Side-chain requirements for a nanobody against an ANR family transcriptional regulator

The site on this ANR family transcriptional regulator from Enterobacteriaceae poses a problem of mixed chemistry. Its helices present aromatic and aliphatic side chains among arginines and glutamates, so a binder must cover nonpolar surface while accommodating charges of both signs.

Target sequence: MTNNRLDLVACMEEAKRHHMMRFTCGVQTAQHQVNRALEFAREGNWLIALEFLDVATRTISSLKRVAREVTPTANKEKQS

Starting nanobody sequence: EVQLVESGGGLVQPGGSLRLSCTASGMISDNNFMGWYRQAPGNQRELAATINRKRDTNYADSVKGRFTISRDKNTVYLQMNSLKPEDTAVYYCHLLEIISDSIYVDYWGQGTQVTVSS

This is the structural model for those sequences.
């Protein structure tokens, strides 16, 4: 095989696995962050609860970017 | 390693005052929250007050207007005025260090007893 077609296919499959790993880790992270927010809210510590919601929002924004990278629609523009 | 050193508890009469202090030893991130929780025998631990690095504060309704939380860098203070018997508890210093969006660590002091009794 003198061209890189097989190498490109292997690279694309690895990138796909990478996106799924990043997405899974990010979802688990966001779940934990929201749970921490709830724990502190139940204690009446709204200052810390708000901080964890802010952190979770950033994590979810990162997850949206991961999802957009593999979305087949015309949404090729990345939000900054 | 971060450690919390508490002081200032004791026995006072109703209407009295106490000032608690807690110092976090070691290096801590700029994004952190310090505060005080309390636990009376047979009860769950509850928040008394918390403060962030910008000195925004949050108080339990039961202490609002009587307790004042303040901080100086890595030392947090709780000024407790107009103390009531129901304020009797072990008071625990709490530090939440947010190192990154994915790494956050809770630290707890050993607790200091506050007893309000005539």
């Amino acid at each position: 095989m003198t061209n890189n077609r097989l190498d490109l296919v292997a690279c694309m499959e690895e990138a796909k696995r990478h996106h799924m790993m990043r997405f899974t880790c990010g979802v688990q992270t966001a779940q934990h962050q929201v749970n921490r927010a709830l724990e502190f809210a139940r204690e009446g510590n709204w200052l810390i609860a708000l901080e964890f919601l802010d952190v979770a929002t950033r994590t979810i924004s990162s997850l949206k970017r991961v999802a957009r990278e593999v979305t087949p629609t015309a949404n090729k523009e990345k939000q900054s | 390693e971060v450690q919390l050193v508490e002081s200032g508890g004791g026995l006072v009469q109703p209407g009295g005052s106490l000032r608690l202090s807690c110092t976090a030893s070691g290096m801590i991130s700029d994004n952190n929250f310090m505060g005080w929780y309390r636990q009376a025998p047979g009860n769950q631990r509850e928040l008394a007050a918390t403060i962030n690095r910008k000195r925004d504060t949050n108080y339990a309704d039961s202490v609002k207007g009587r307790f004042t939380i303040s901080r100086d860098k890595n030392t947090v203070y709780l000024q407790m005025n107009s103390l009531k018997p129901e304020d009797t508890a072990v008071y625990y210093c709490h530090l939440l260090e947010i190192i990154s969006d994915s790494i956050y660590v809770d630290y707890w002091g050993q607790g200091t007893q506050v007893t309000v009794s005539s």

Residues are numbered sequentially along each chain, without an antibody numbering scheme. All structures and outcomes are computed, and none comes from experiment. Each round mutates the nanobody and is compared with the working design, the best so far.

Round 1 introduces p.Asn58Ala in CDR2, and predicted affinity is essentially unchanged. Asn58 hydrogen-bonds to the backbone of target Trp46 and Leu47, whereas alanine only grazes Leu47. New framework contacts with target Glu43 and Gly44 may compensate. The mutation is not kept.

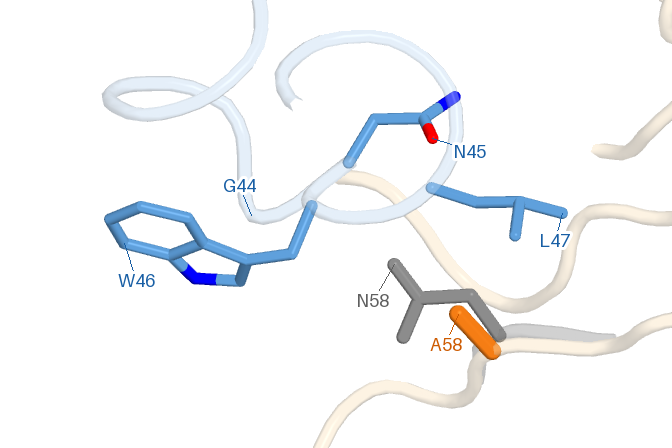
The p.Asn58Ala site near target Gly44 to Leu47, with the old side chain gray, the new one orange and target residues blue. In every panel, a dashed line is a polar contact in that particular model; the text goes by what most predictions agree on, which may be fewer bonds.

In round 2, p.Ile51Met in CDR2 ranks level with the working design and is set aside. Isoleucine only brushes target Leu47 and methionine has no lasting contact, suggesting a peripheral position, although framework Arg45 gains a salt bridge to target Glu43.

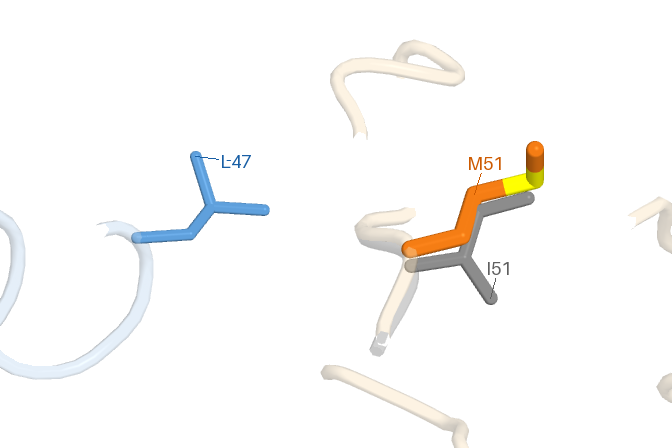
The p.Ile51Met site beside target Leu47.

Round 3 pairs p.Thr50Leu in CDR2 with p.Asp101Leu in CDR3, and the variant ranks lower. Thr50 lies against target Asn45 and Leu47, while Asp101 forms a salt bridge with target Arg58 that leucine cannot make. No reliable complex is modelled, and the two effects cannot be separated.

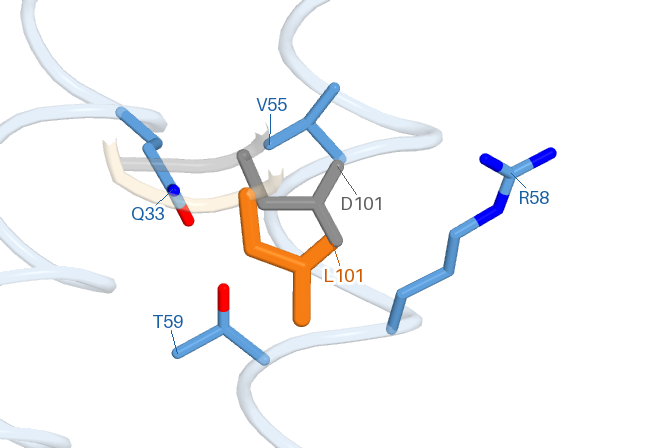
The p.Asp101Leu site with target Gln33, Val55, Arg58 and Thr59.

Round 4, with p.Thr50Ile and p.Asp101Gly, is predicted to bind more weakly. Isoleucine adds contact with target Ile48. Glycine keeps the backbone hydrogen bond to target Gln33 but loses Val55 and the Arg58 salt bridge, which plausibly outweighs that gain. Thr50 and Asp101 stay.

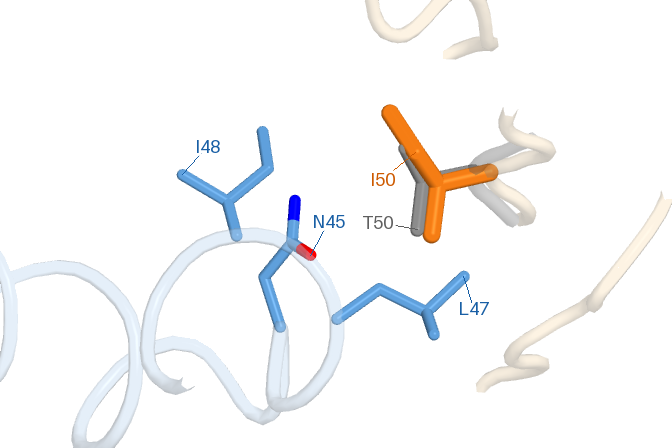
The p.Thr50Ile site with target Asn45, Leu47 and Ile48.

In round 5, p.Phe33Leu in CDR1 and p.Asn52Asp in CDR2 together score far below the working design. Phe33 covers target Leu47, Ile48 and Glu51, and Asn52 also meets Leu47. Reduced coverage or a charge beside leucine could be responsible, but no dependable pose emerges to tell.

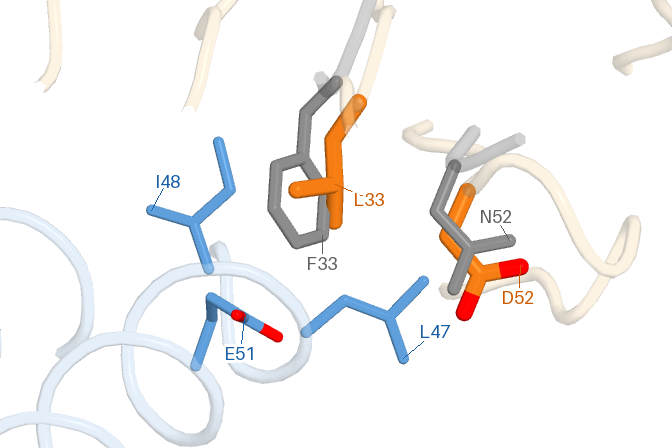
The p.Phe33Leu and p.Asn52Asp sites with target Leu47, Ile48 and Glu51.

Round 6 tests p.Ile98Leu in CDR3, which leaves predicted affinity about the same. Both isomers rest against target Glu51, so moving the branch point appears to add nothing. Isoleucine is retained.

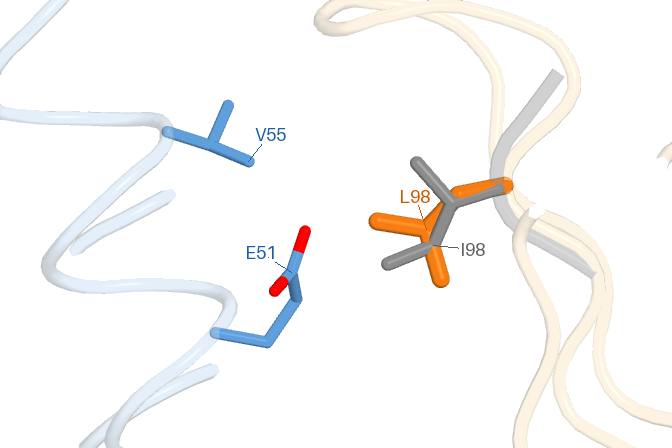
The p.Ile98Leu site with target Glu51 and Val55.

Round 7 combines p.Thr50Tyr, p.His94Asn and p.Tyr104Pro, and ranks far lower. In CDR3, His94 contacts target Phe40, and Tyr104 contacts target His32, Gln33 and Phe52. Both rings are removed while position 50 grows bulkier, and the complex cannot be placed reliably. No single cause is identifiable.

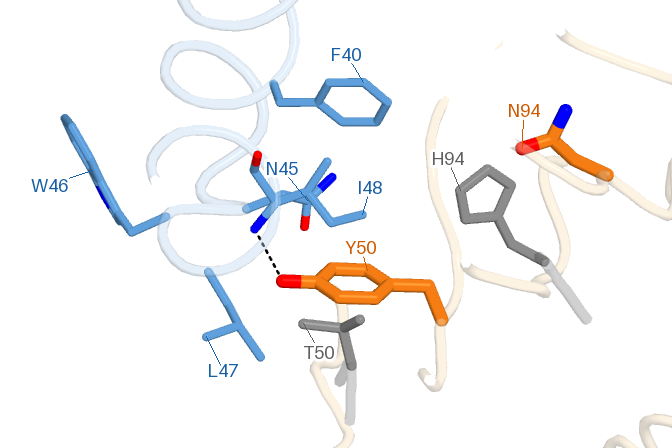
The p.Thr50Tyr and p.His94Asn sites with target Phe40 and Asn45 to Ile48.

With p.Ile98Trp in round 8, predicted affinity increases. Tryptophan keeps the contact with target Glu51 and extends to Phe52 and Val55, while binder Tyr104 gains a hydrogen bond to target Arg36. The broad indole apparently covers nonpolar surface that isoleucine and leucine cannot span. This becomes the working design.

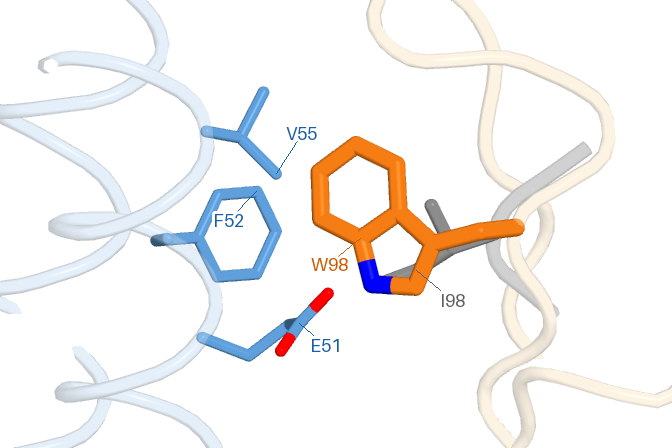
The p.Ile98Trp site with target Glu51, Phe52 and Val55.

Round 9 introduces p.Tyr104Arg, and predicted affinity decreases sharply. Tyrosine hydrogen-bonds to target His32 and Arg36 and lies against Phe52. Arginine yields no trustworthy pose, plausibly because its positive charge is repelled by Arg36, so Tyr104 stays.

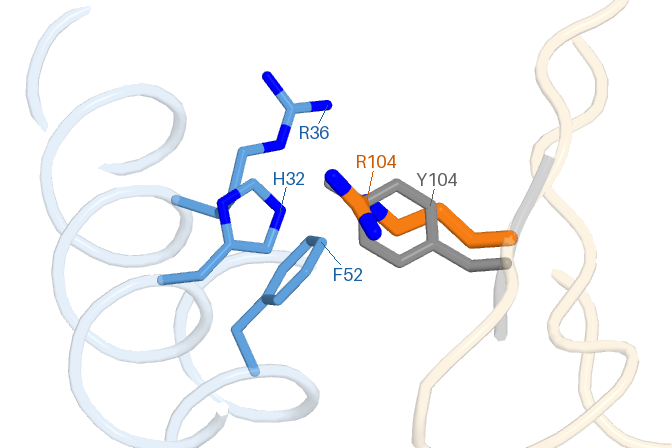
The p.Tyr104Arg site with target His32, Arg36 and Phe52.

In round 10, p.Asn31Asp in CDR1 with p.Thr50Asp scores below the working design. The Asn31 hydrogen bond to target Glu51 gives way to two negative charges in close proximity, a likely penalty. Asp50 hydrogen-bonds to target Asn45 but loses Leu47, and contacts shift elsewhere, so the cause remains uncertain.

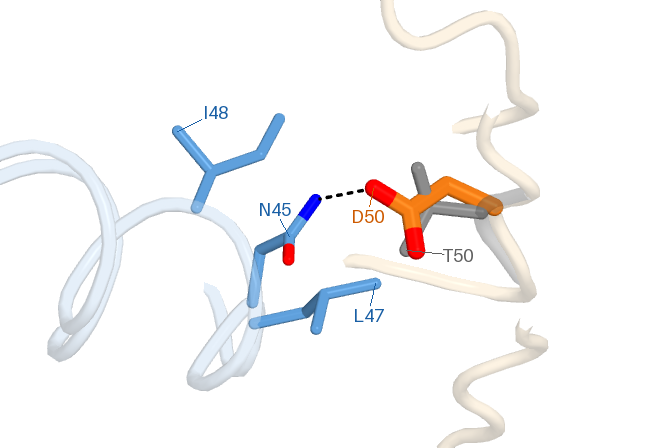
The p.Thr50Asp site with target Asn45, Leu47 and Ile48, with the old binder superposed on the new pose.

Round 11 tests p.Asn58Leu, which ranks about equally and is not adopted. Leucine trades the hydrogen bond to the target Trp46 backbone for packing along Asn45, Trp46 and Leu47. Elsewhere, the Arg45 salt bridge to target Glu43 appears while several hydrogen bonds disappear. As with alanine, position 58 seems tolerant.

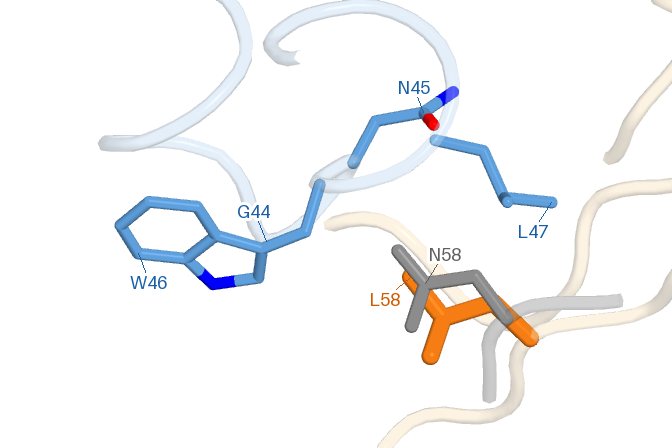
The p.Asn58Leu site with target Gly44 to Leu47.

Round 12 joins p.Ser102Ala and p.Tyr104Glu in CDR3, and the variant is predicted to bind more tightly. Position 102 only skims target Thr29 and Gln33 before and after. Glutamate preserves contacts with target His32 and Phe52 and turns the Arg36 hydrogen bond into a salt bridge. Charge pairing is the likelier explanation, although it is not isolated. Both mutations are carried forward.

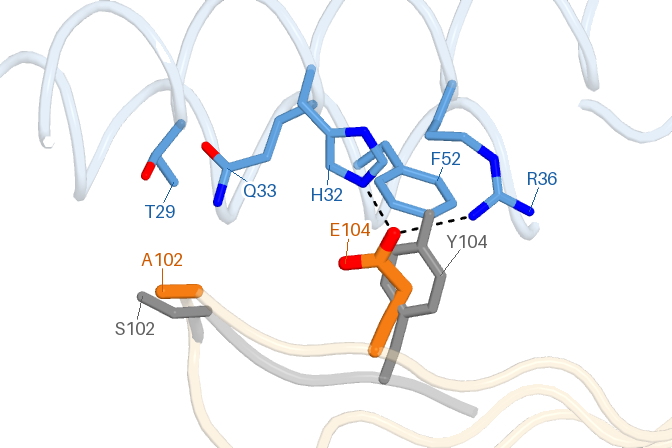
The p.Tyr104Glu and p.Ser102Ala sites with target Thr29, His32, Gln33, Arg36 and Phe52.

Round 13 brings p.Phe33Ile, p.Thr50His and p.Asp106Ala, with no appreciable change in rank. Isoleucine keeps phenylalanine's partners, and histidine replaces packing with a hydrogen bond to target Asn45. Alanine, in CDR3, gives up a salt bridge to target Arg36, perhaps tolerably because Glu104 also serves that arginine. None is kept.

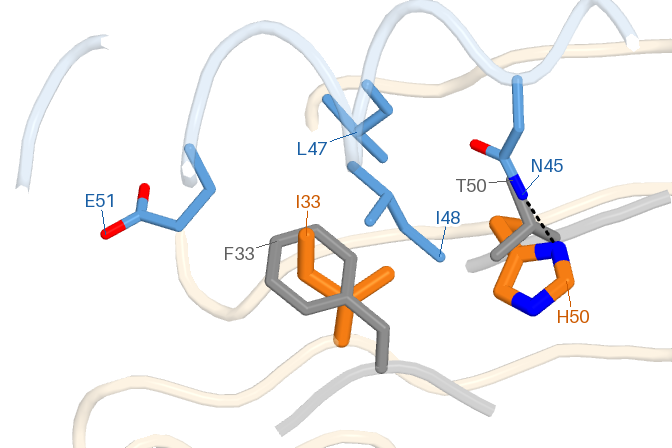
The p.Phe33Ile and p.Thr50His sites with target Asn45, Leu47, Ile48 and Glu51.

In round 14, p.Asp30Ser in CDR1, p.Arg55Gly in CDR2 and p.Glu104Asp together score above the working design. Positions 30 and 55 have no persistent target contact in either form, and the shorter Asp104 reproduces glutamate's interactions with target His32, Arg36 and Phe52. The contacts do not explain the gain. All three enter the working design.

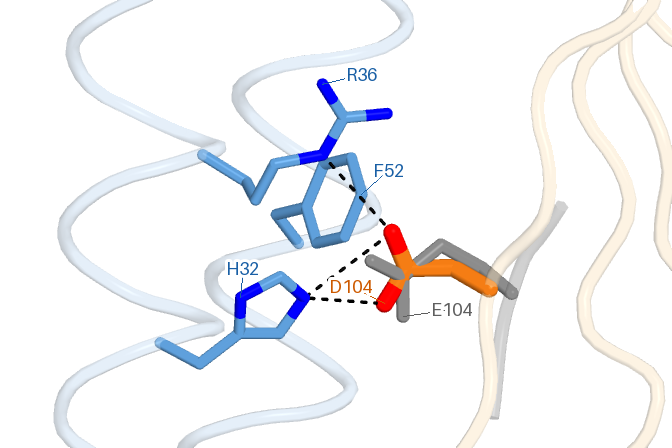
The p.Glu104Asp site with target His32, Arg36 and Phe52.

Round 15 makes p.Asp104Ser, which is predicted to bind far more weakly. Serine loses the bonds to target His32 and Arg36 and scarcely reaches Phe52. Binder Asp101 also loses target Gln33, Val55 and Arg58, suggesting that position 104 steadies this stretch of CDR3. Since neutral tyrosine is serviceable here, reach probably matters alongside charge. Aspartate remains.

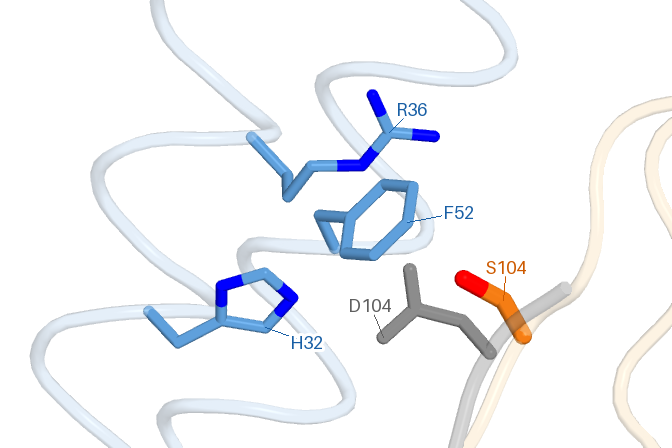
The p.Asp104Ser site with target His32, Arg36 and Phe52.

Round 16 combines p.Asn52Lys and p.Asp56Phe in CDR2 with p.Ile103Arg in CDR3, and ranks much the same. Lysine loses a marginal contact with target Leu47, phenylalanine touches it less than aspartate does, and position 103 stays out of steady contact. These seemingly peripheral changes are dropped.

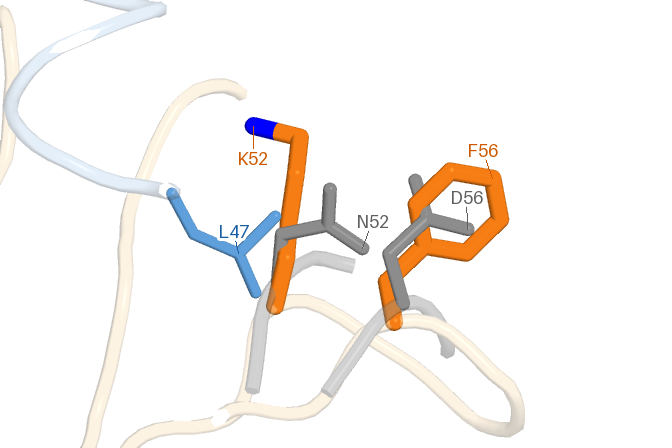
The p.Asp56Phe and p.Asn52Lys sites near target Leu47.

In round 17, p.Ser29Ala in CDR1 with p.Asp56Phe leaves predicted affinity similar, and neither is retained. Position 29 makes no stable contact either way. Phenylalanine now rests on target Leu47, as aspartate does, with no evident benefit from its ring.

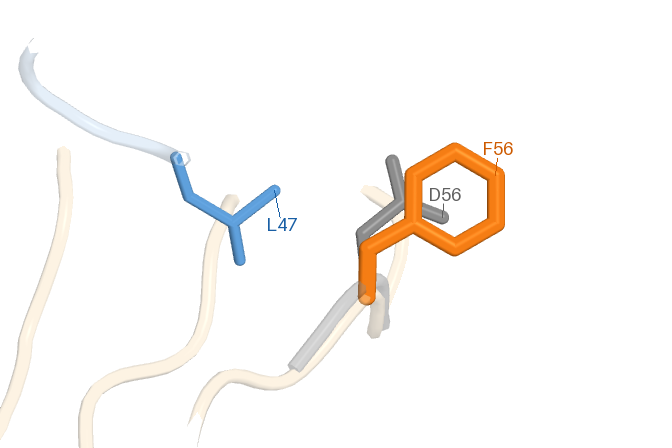
The p.Asp56Phe site beside target Leu47.

The best design is that of round 14, carrying p.Asp30Ser, p.Arg55Gly, p.Ile98Trp, p.Ser102Ala and p.Tyr104Asp relative to the start. It ranks far higher than the starting nanobody, and its interface is predicted with confidence.

Final sequence: EVQLVESGGGLVQPGGSLRLSCTASGMISSNNFMGWYRQAPGNQRELAATINRKGDTNYADSVKGRFTISRDKNTVYLQMNSLKPEDTAVYYCHLLEWISDAIDVDYWGQGTQVTVSS

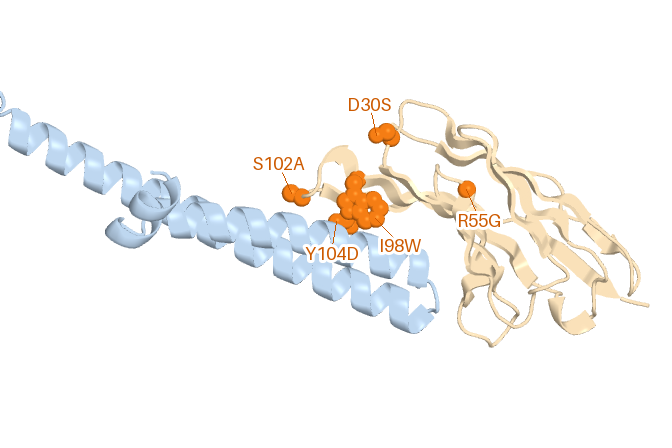
The final complex, with the target pale blue, the binder pale orange and side chains that differ from the start as orange spheres.

The predictions favor a CDR3 that joins nonpolar coverage to well-placed acids. Binder position 98 benefits from a large aromatic spanning target Glu51, Phe52 and Val55, alongside Leu96 and His94 on target Phe40. Position 104 is best served by a carboxylate reaching target His32 and Arg36, while arginine and serine there are strongly disfavored. Asp101, paired with target Arg58, appears worth preserving, although it is only replaced together with Thr50. Asp106 seems less critical once position 104 is acidic.

Outside CDR3, the models support a hydrophobic residue at binder position 33 over target Leu47 and Ile48, and neutral Asn31, rather than an acid, beside target Glu51. Framework Tyr37 and Arg45 engage target Glu43, but are never varied. No variant replacing Thr50 ranks higher, and the substitutions tried at binder positions 51, 56 and 58 offer no predicted gain.